The target was a peptidyl-prolyl cis-trans isomerase from a flowering plant (Mesangiospermae).

Target sequence: MTSSSSRSSSGGEKVTASHILIKHQGSRRKASWKDPEGHVISNTTKDAAVSQLKSLREDIVSGKAKFEDVAATHSDCSSAKRGGDLGPFGKGQMQKPFEEATYALKVGEISDIVETDSGVHIIKRTA

Starting binder: QEQEEMEREMEQLLRLAMAEDTLGENGAENFMMDLLQKYGERALEEQRRVLRRYHRQMRHSRAYRRMRRLYRRTRRLAQQ

The predicted pose of the binder on its target:
């Protein structure tokens, strides 16, 4: 019944999320596990990456595909091998647009397209 | 146990740091500082152990060099 001395750090409560990342010619690192030399990424415009990710998002939200399966196949992040799972993280750890979008989600919710220096993402908050 | 939990959290940090696709500019350092606060110098010992594990395979890789810089920076901050 006493007030908690609190959160363990200044970052507050942690969240858990999965994501799907599509890299493009503007990404800070133009390589991934499925494109180690970056040839496809370097020839992908941001608009094309966004269009691809919107289509994938529609497949997920409509129930035609599972988020984790789409991540494993299409995500340029190494978390693809874990179905997009990033595990838990706190404030101050992720790129700011990613952090802000994740903390705004309810558990179970999938974000709109989020742009970061790494590329374009959709984020699913799982805790 | 506390040791197993620390090892899992260190693995989490390393996965995120090796990928680099979501971490912010100081994100790995902030994550590691949280581990230091929670586990003390045992977190540094575990970080060093992990670096030794990867040394033979990856010493010239960009990922290893970034991990080594993280360790050096974290150790410096912990000494403040």
């Amino acid at each position: 019944m006493t007030s908690s001395s609190s959160r363990s750090s200044s970052g507050g409560e942690k969240v858990t999320a999965s994501h799907i990342l599509i890299k493009h010619q503007g990404s800070r690192r133009k390589a991934s596990w499925k494109d180690p030399e970056g040839h496809v990424i370097s020839n992908t415009t941001k608009d094309a990456a966004v269009s691809q990710l919107k289509s994938l998002r529609e497949d997920i939200v409509s129930g035609k595909a599972k988020f984790e399966d789409v991540a494993a196949t299409h995500s340029d992040c190494s978390s693809a091998k874990r179905g997009g799972d990033l595990g838990p993280f706190g404030k101050g750890q992720m790129q700011k647009p990613f952090e802000e979008a994740t903390y705004a989600l309810k558990v179970g919710e999938i974000s709109d397209i989020v742009e970061t220096d790494s590329g374009v993402h959709i984020i699913k908050r799982t805790a | 146990q506390e040791q197993e939990e620390m090892e899992r959290e260190m693995e989490q940090l390393l996965r995120l740091a090796m990928a680099e696709d979501t971490l912010g500019e100081n994100g790995a350092e902030n994550f590691m500082m949280d581990l230091l606060q929670k586990y003390g110098e045992r977190a540094l010992e575990e970080q060093r152990r992990v670096l030794r594990r990867y040394h033979r395979q990856m010493r010239h890789s960009r990922a290893y060099r970034r991990m080594r810089r993280l360790y050096r920076r974290t150790r410096r901050l912990a000494q403040q």

All structures and binding effects here are model predictions, not experimental findings.

## Variant 1: R15T/G24F

Here R15T/G24F sharply lowered predicted binding. In the binder's first helix, R15 had rested against target R82 despite their like charges, whereas threonine only grazed it. In the following loop, F24 packed against target Q93 but lacked glycine's backbone hydrogen bond to it. The pose shifted, and binder D21 lost its bonds to target K23, Q95 and S118. The loop may need glycine's flexibility, though neither swap was tested alone.

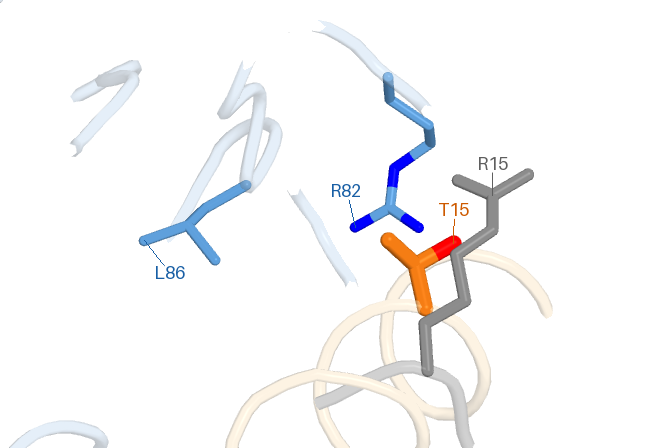
R15T beside target R82 and L86, with the old side chain gray, the new one orange and target residues blue. Dashes in these pictures mark polar contacts in a single prediction; the discussion ignores those that don't recur across predictions.

## Variant 2: F31Y

With F31Y, the binder was predicted to bind more avidly. Both rings packed against target Q93 from the binder's second helix. Tyrosine's hydroxyl may suit that polar neighbor, but no new contact explained the gain. This variant became the parent.

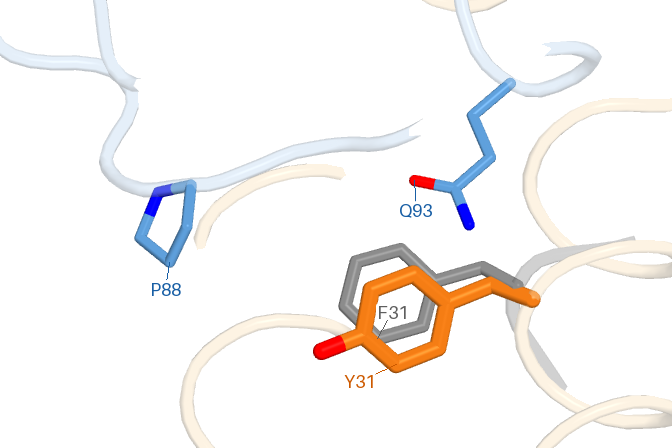
F31Y with target P88 and Q93.

## Variant 3: L16K/D34S

In the presence of L16K/D34S, modelled binding appeared diminished. Binder L16, in the first helix, had packed against target L86 and M94. Lysine kept M94 and hydrogen-bonded to the backbone of target P88, while binder Q12 lost its bonds to the L86 and P88 backbone, probably a poor exchange. Binder S34 gave up only a faint contact with target Q93. The parent was kept.

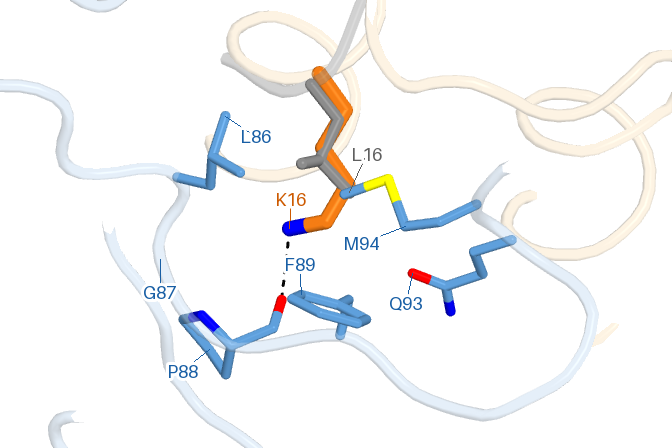
L16K among target L86, G87, P88, F89, Q93 and M94.

## Variant 4: Q12R/L16E/L23I

Q12R/L16E/L23I was a large loss for predicted binding. Arginine still lay against target G87 and P88, but without glutamine's hydrogen bonds to the target backbone. Binder E16 hardly reached target L86 and M94, a greasy surface ill suited to a carboxylate. A new backbone bond from binder I23 to target R28 apparently could not compensate.

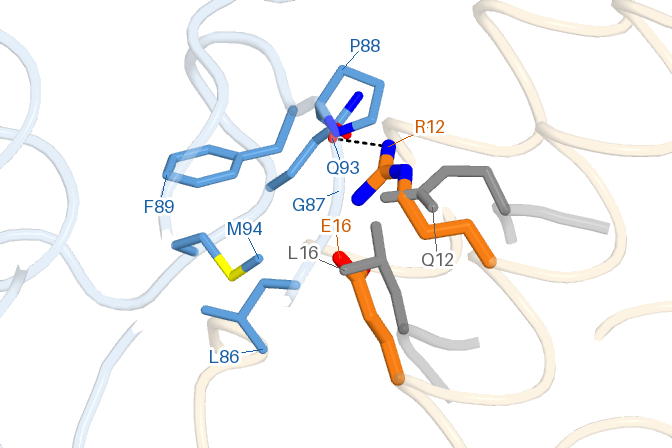
Q12R and L16E near target L86 through F89, Q93 and M94.

## Variant 5: E20K/D21H

Here E20K/D21H greatly lowered computed binding. Both acidic loop residues had formed salt bridges with target R29, and D21 also with target K23. Lysine put a positive charge beside R29, while histidine kept the backbone bonds to target Q95 and S118 but made no salt bridge. This basic patch seemed to favor acidic partners.

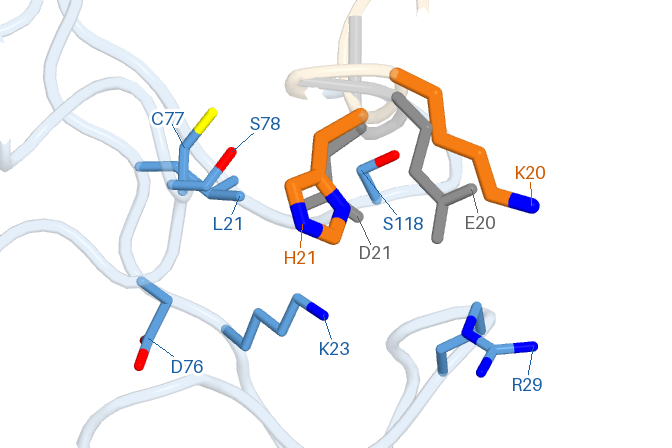
E20K and D21H near target L21, K23, R29 and S118.

## Variant 6: R15E

With R15E, the binder was expected to bind less avidly. Glutamate replaced the like-charge pairing with target R82 by a salt bridge, which looked favorable locally. However, binder E9 lost its salt bridge to target K14. That may have offset the benefit, though the contacts did not fully explain the decline.

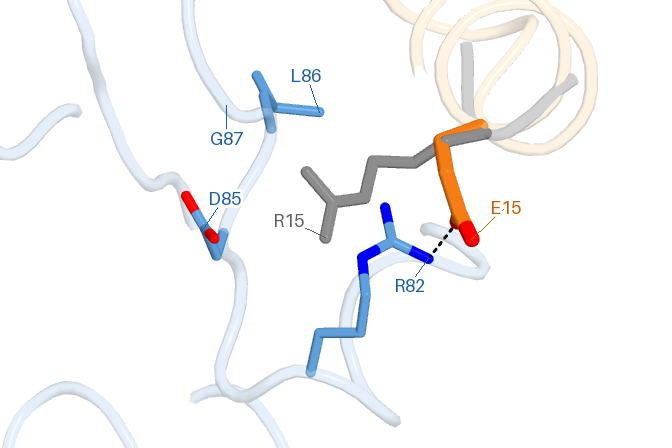
R15E with target R82, D85, L86 and G87.

## Variant 7: A19D/E41P

In the presence of A19D/E41P, predicted binding appeared enhanced. Binder A19, at the start of the loop, had scarcely reached the target. Aspartate packed against target C77, hydrogen-bonded to S78 and formed a salt bridge with R82, although a few contacts elsewhere lapsed. Position 41, in the binder's third helix, had no lasting target contact either way, so D19 was the likelier contributor. Both swaps entered the parent.

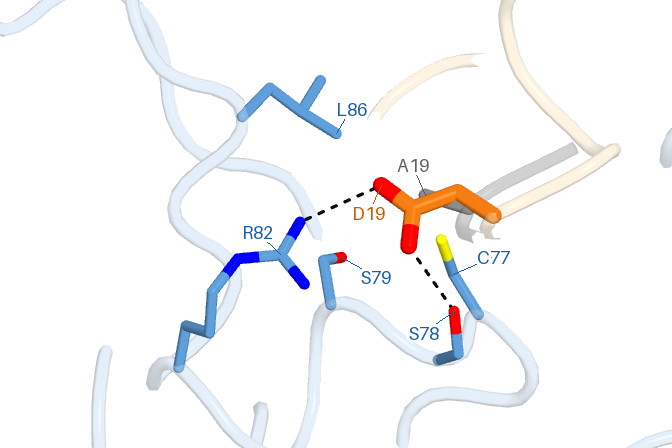
A19D with target C77, S78, S79, R82 and L86.

## Variant 8: Q12L/N30S/Y31F

Q12L/N30S/Y31F was a heavy loss for modelled binding. Leucine touched target P88, but its side chain could not hydrogen-bond to the backbone there. The shorter binder S30 lost asparagine's bond to the backbone of target G92. Binder F31 still packed on target Q93 but undid the earlier favorable swap, so all three may have contributed.

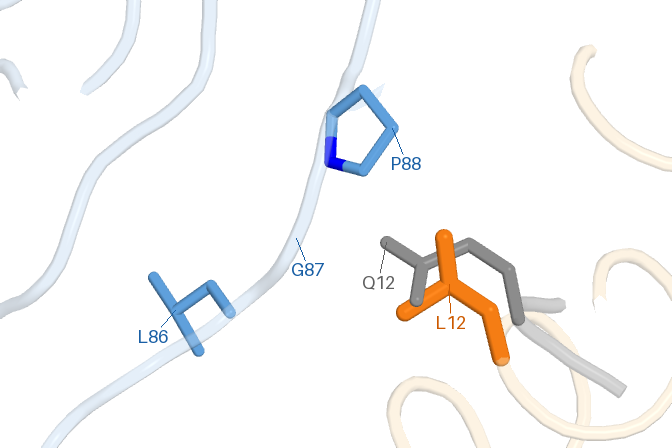
Q12L beside target L86, G87 and P88.

## Variant 9: E20R/M33Q

Here E20R/M33Q lowered predicted binding. Binder R20 kept the backbone bond to target R28 and the packing on R29, but turned the R29 salt bridge into a meeting of like charges. Binder position 33 stayed clear of the target, leaving charge reversal as the likelier cause.

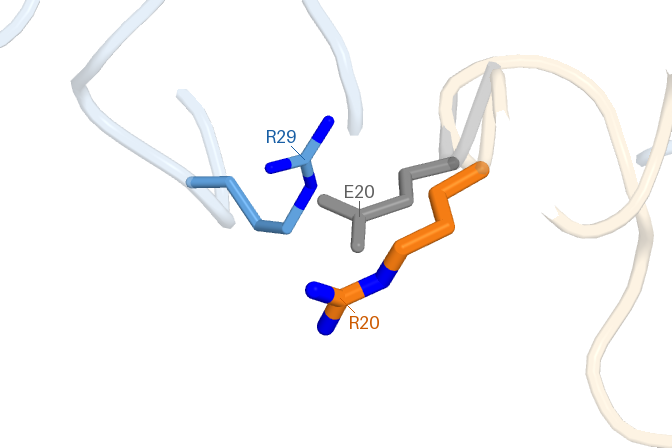
E20R beside target R29.

## Variant 10: D21Q

With D21Q, the binder was predicted to hold the target less avidly. Glutamine preserved the packing on target L21 and the backbone bonds to Q95 and S118, but offered only a neutral hydrogen bond to target K23 in place of salt bridges to K23 and R29. This lone swap suggested that aspartate's charge mattered.

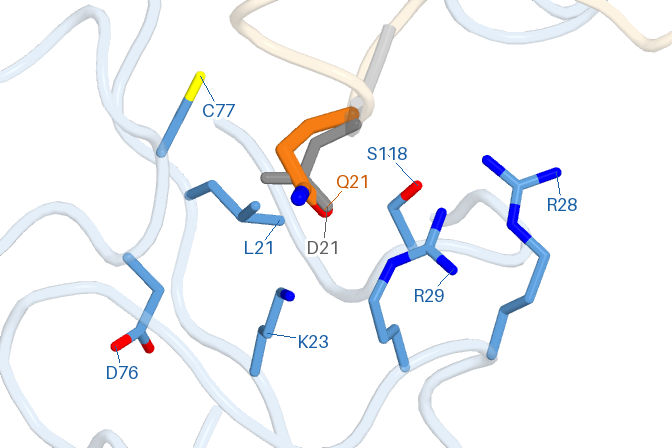
D21Q among target L21, K23, R28, R29 and S118.

## Variant 11: D19F/M33E/D34N

In the presence of D19F/M33E/D34N, computed binding appeared enhanced. Phenylalanine gave up aspartate's polar bonds but spread across target C77, S78, S79 and L86. Binder M18 regained a backbone bond to target S78, while binder L16 loosened from target L86 and M94. Binder E33 made no lasting contact, and N34 traded packing on target S10 for faint contacts. Both D19 and F19 reached further than alanine, so filling this space plausibly helped, though neither was tested alone. All three swaps were carried forward.

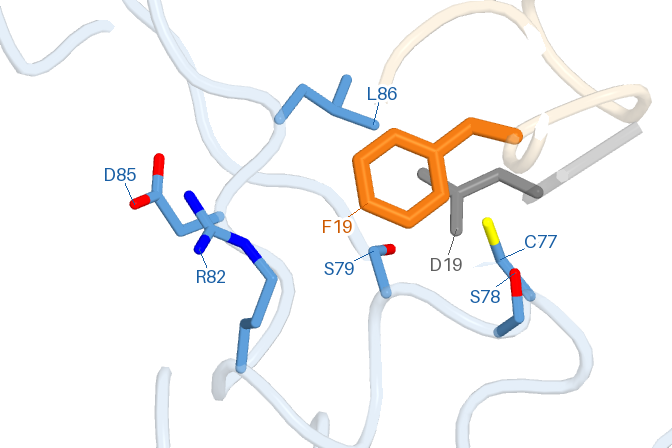
D19F with target C77, S78, S79, R82, D85 and L86.

## Variant 12: E9Q/L16H/E20R

E9Q/L16H/E20R was a major loss for predicted binding. Binder Q9 lost the salt bridge to target K14, and binder R20 lost both the bridge to target R29 and the backbone bond to R28. Histidine, like the parent's L16, touched the target only lightly, so the missing charge pairs seemed the stronger explanation.

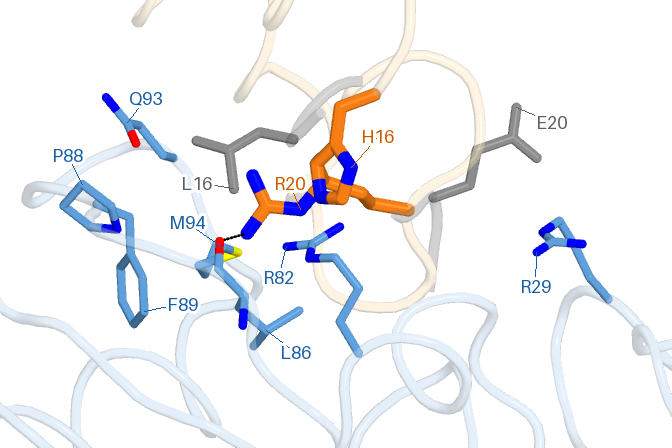
L16H and E20R near target R29, L86 and M94.

## Variant 13: E9D/N26D

Here E9D/N26D lowered modelled binding. Aspartate kept the charge at binder position 9 but lost the salt bridge to target K14, probably because it was too short. Binder loop position 26 merely brushed target G92 before and after.

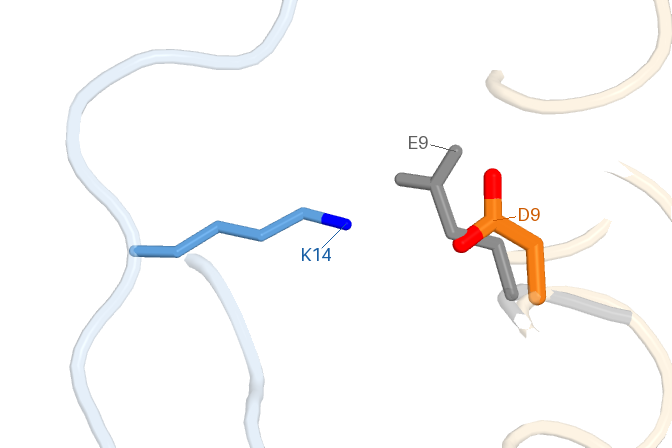
E9D with target K14.

## Variant 14: L16V/G24W

With L16V/G24W, the binder was expected to bind far less avidly. No reliable pose emerged, so new contacts could not be read. Tryptophan replaced the glycine whose backbone had bonded to target Q93, and valine shortened a lightly touching side chain. As with G24F, bulk may have disrupted the loop.

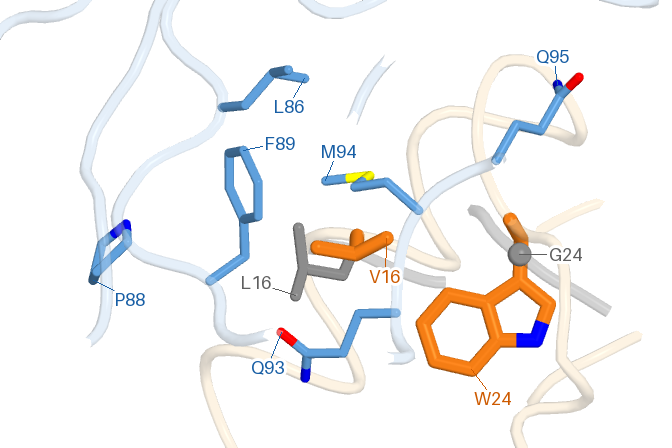
L16V and G24W near target L86 and Q93 through Q95.

## Variant 15: R15K/L23A

In the presence of R15K/L23A, predicted binding appeared greatly diminished. Binder K15 left target R82 and skimmed L86 through P88. Binder A23 made a backbone bond to target R28, where leucine had lightly touched Q93 through Q95. Binder E9 lost target K14, and binder Q12 lost its bond to target L86, suggesting that the first helix had been unsettled.

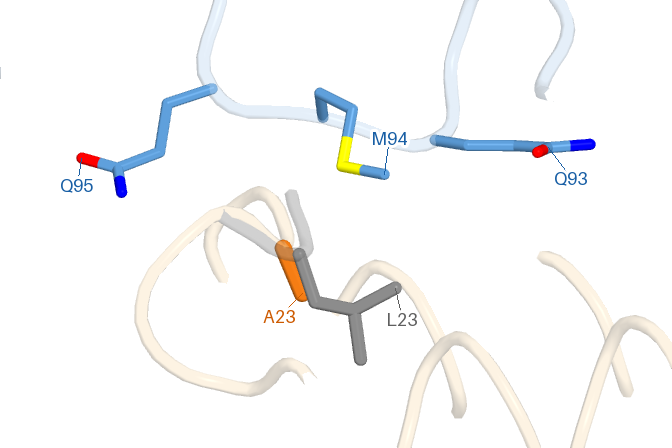
L23A with target Q93, M94 and Q95.

## Variant 16: R15H/L23Y/N30V

R15H/L23Y/N30V was a large loss for computed binding. Binder H15 hydrogen-bonded to target R82, and binder Y23 gained a backbone bond to target R28. Valine still packed on target G92 but, like serine earlier, lacked asparagine's hydrogen bond. That may have mattered, though it hardly explained so large a drop.

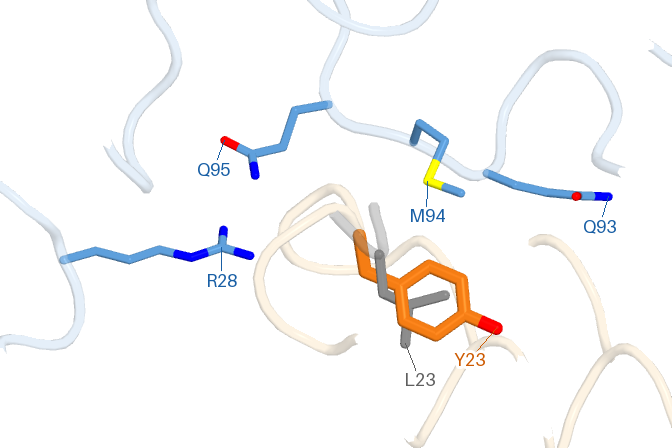
L23Y with target R28, Q93, M94 and Q95.

## Variant 17: R15K/E20Q/N26E

Here R15K/E20Q/N26E steeply lowered predicted binding, and the model found no trustworthy pose. Glutamine removed the charge that had paired with target R29, consistent with the other swaps of binder E20. The effects of binder K15 and E26 could not be separated from it.

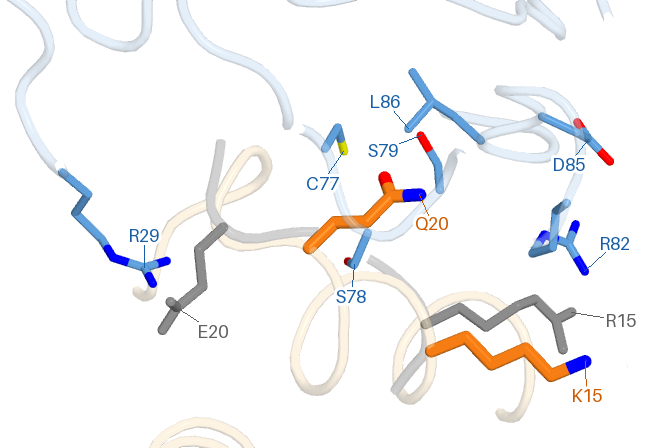
E20Q and R15K laid onto the parent's pose, near target R29 and R82.

## Variant 18: Q12L/E20K/L23E

With Q12L/E20K/L23E, the binder was predicted to bind much less avidly, again without a dependable pose. The swaps removed the amide that had bonded to the target backbone, reversed the charge facing target R29 and put an acid where leucine had skimmed target M94. Any of these could have contributed.

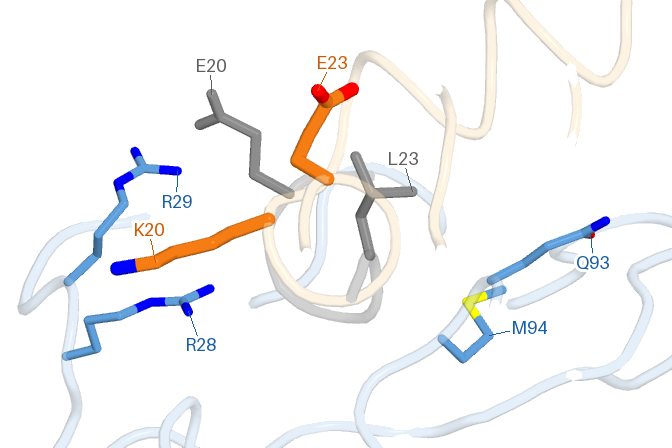
E20K and L23E laid onto the parent's pose, near target R28, R29, Q93 and M94.

## Final design

Variant 11 was the best overall, carrying A19F/F31Y/M33E/D34N/E41P relative to the start. Its predicted binding was far better, and its interface was modelled with confidence.

Final binder: QEQEEMEREMEQLLRLAMFEDTLGENGAENYMENLLQKYGPRALEEQRRVLRRYHRQMRHSRAYRRMRRLYRRTRRLAQQ

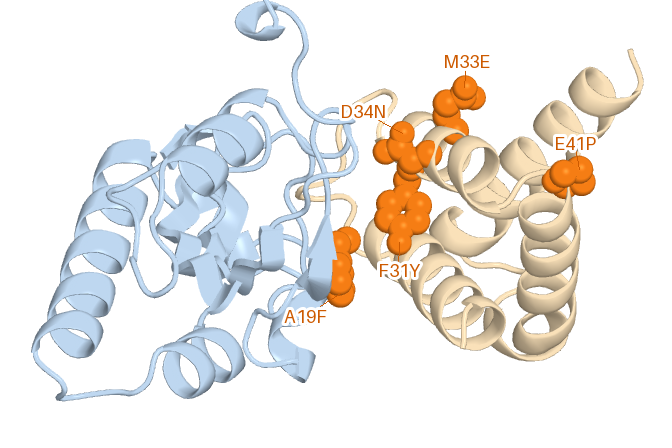
The final complex, with the target pale blue, the binder pale orange and side chains that differ from the start as orange spheres.

## What the target wanted

The predictions favored acidic binder residues facing the target's basic side chains: E20 at R29, D21 at K23, and E9, with its full reach, at K14. They favored amides at binder Q12 and N30, which hydrogen-bonded to the target backbone at L86/P88 and G92 respectively.

In the binder's loop, F19 covered target C77 through S79 and L86. Binder T22, never varied, packed against target H19, L86, M94 and F98, and together with G24 paired with the target backbone at Q95 and Q93. At binder position 31, tyrosine was preferred to phenylalanine against target Q93.

The predictions argued against neutralizing or reversing those acids, replacing the amides, or adding bulk at binder position 24. Every variant that changed binder R15, L16 or L23 also fared worse, although mostly alongside other swaps. Even R15E, with its new salt bridge, lowered predicted binding, so a local gain had to be weighed against the whole interface.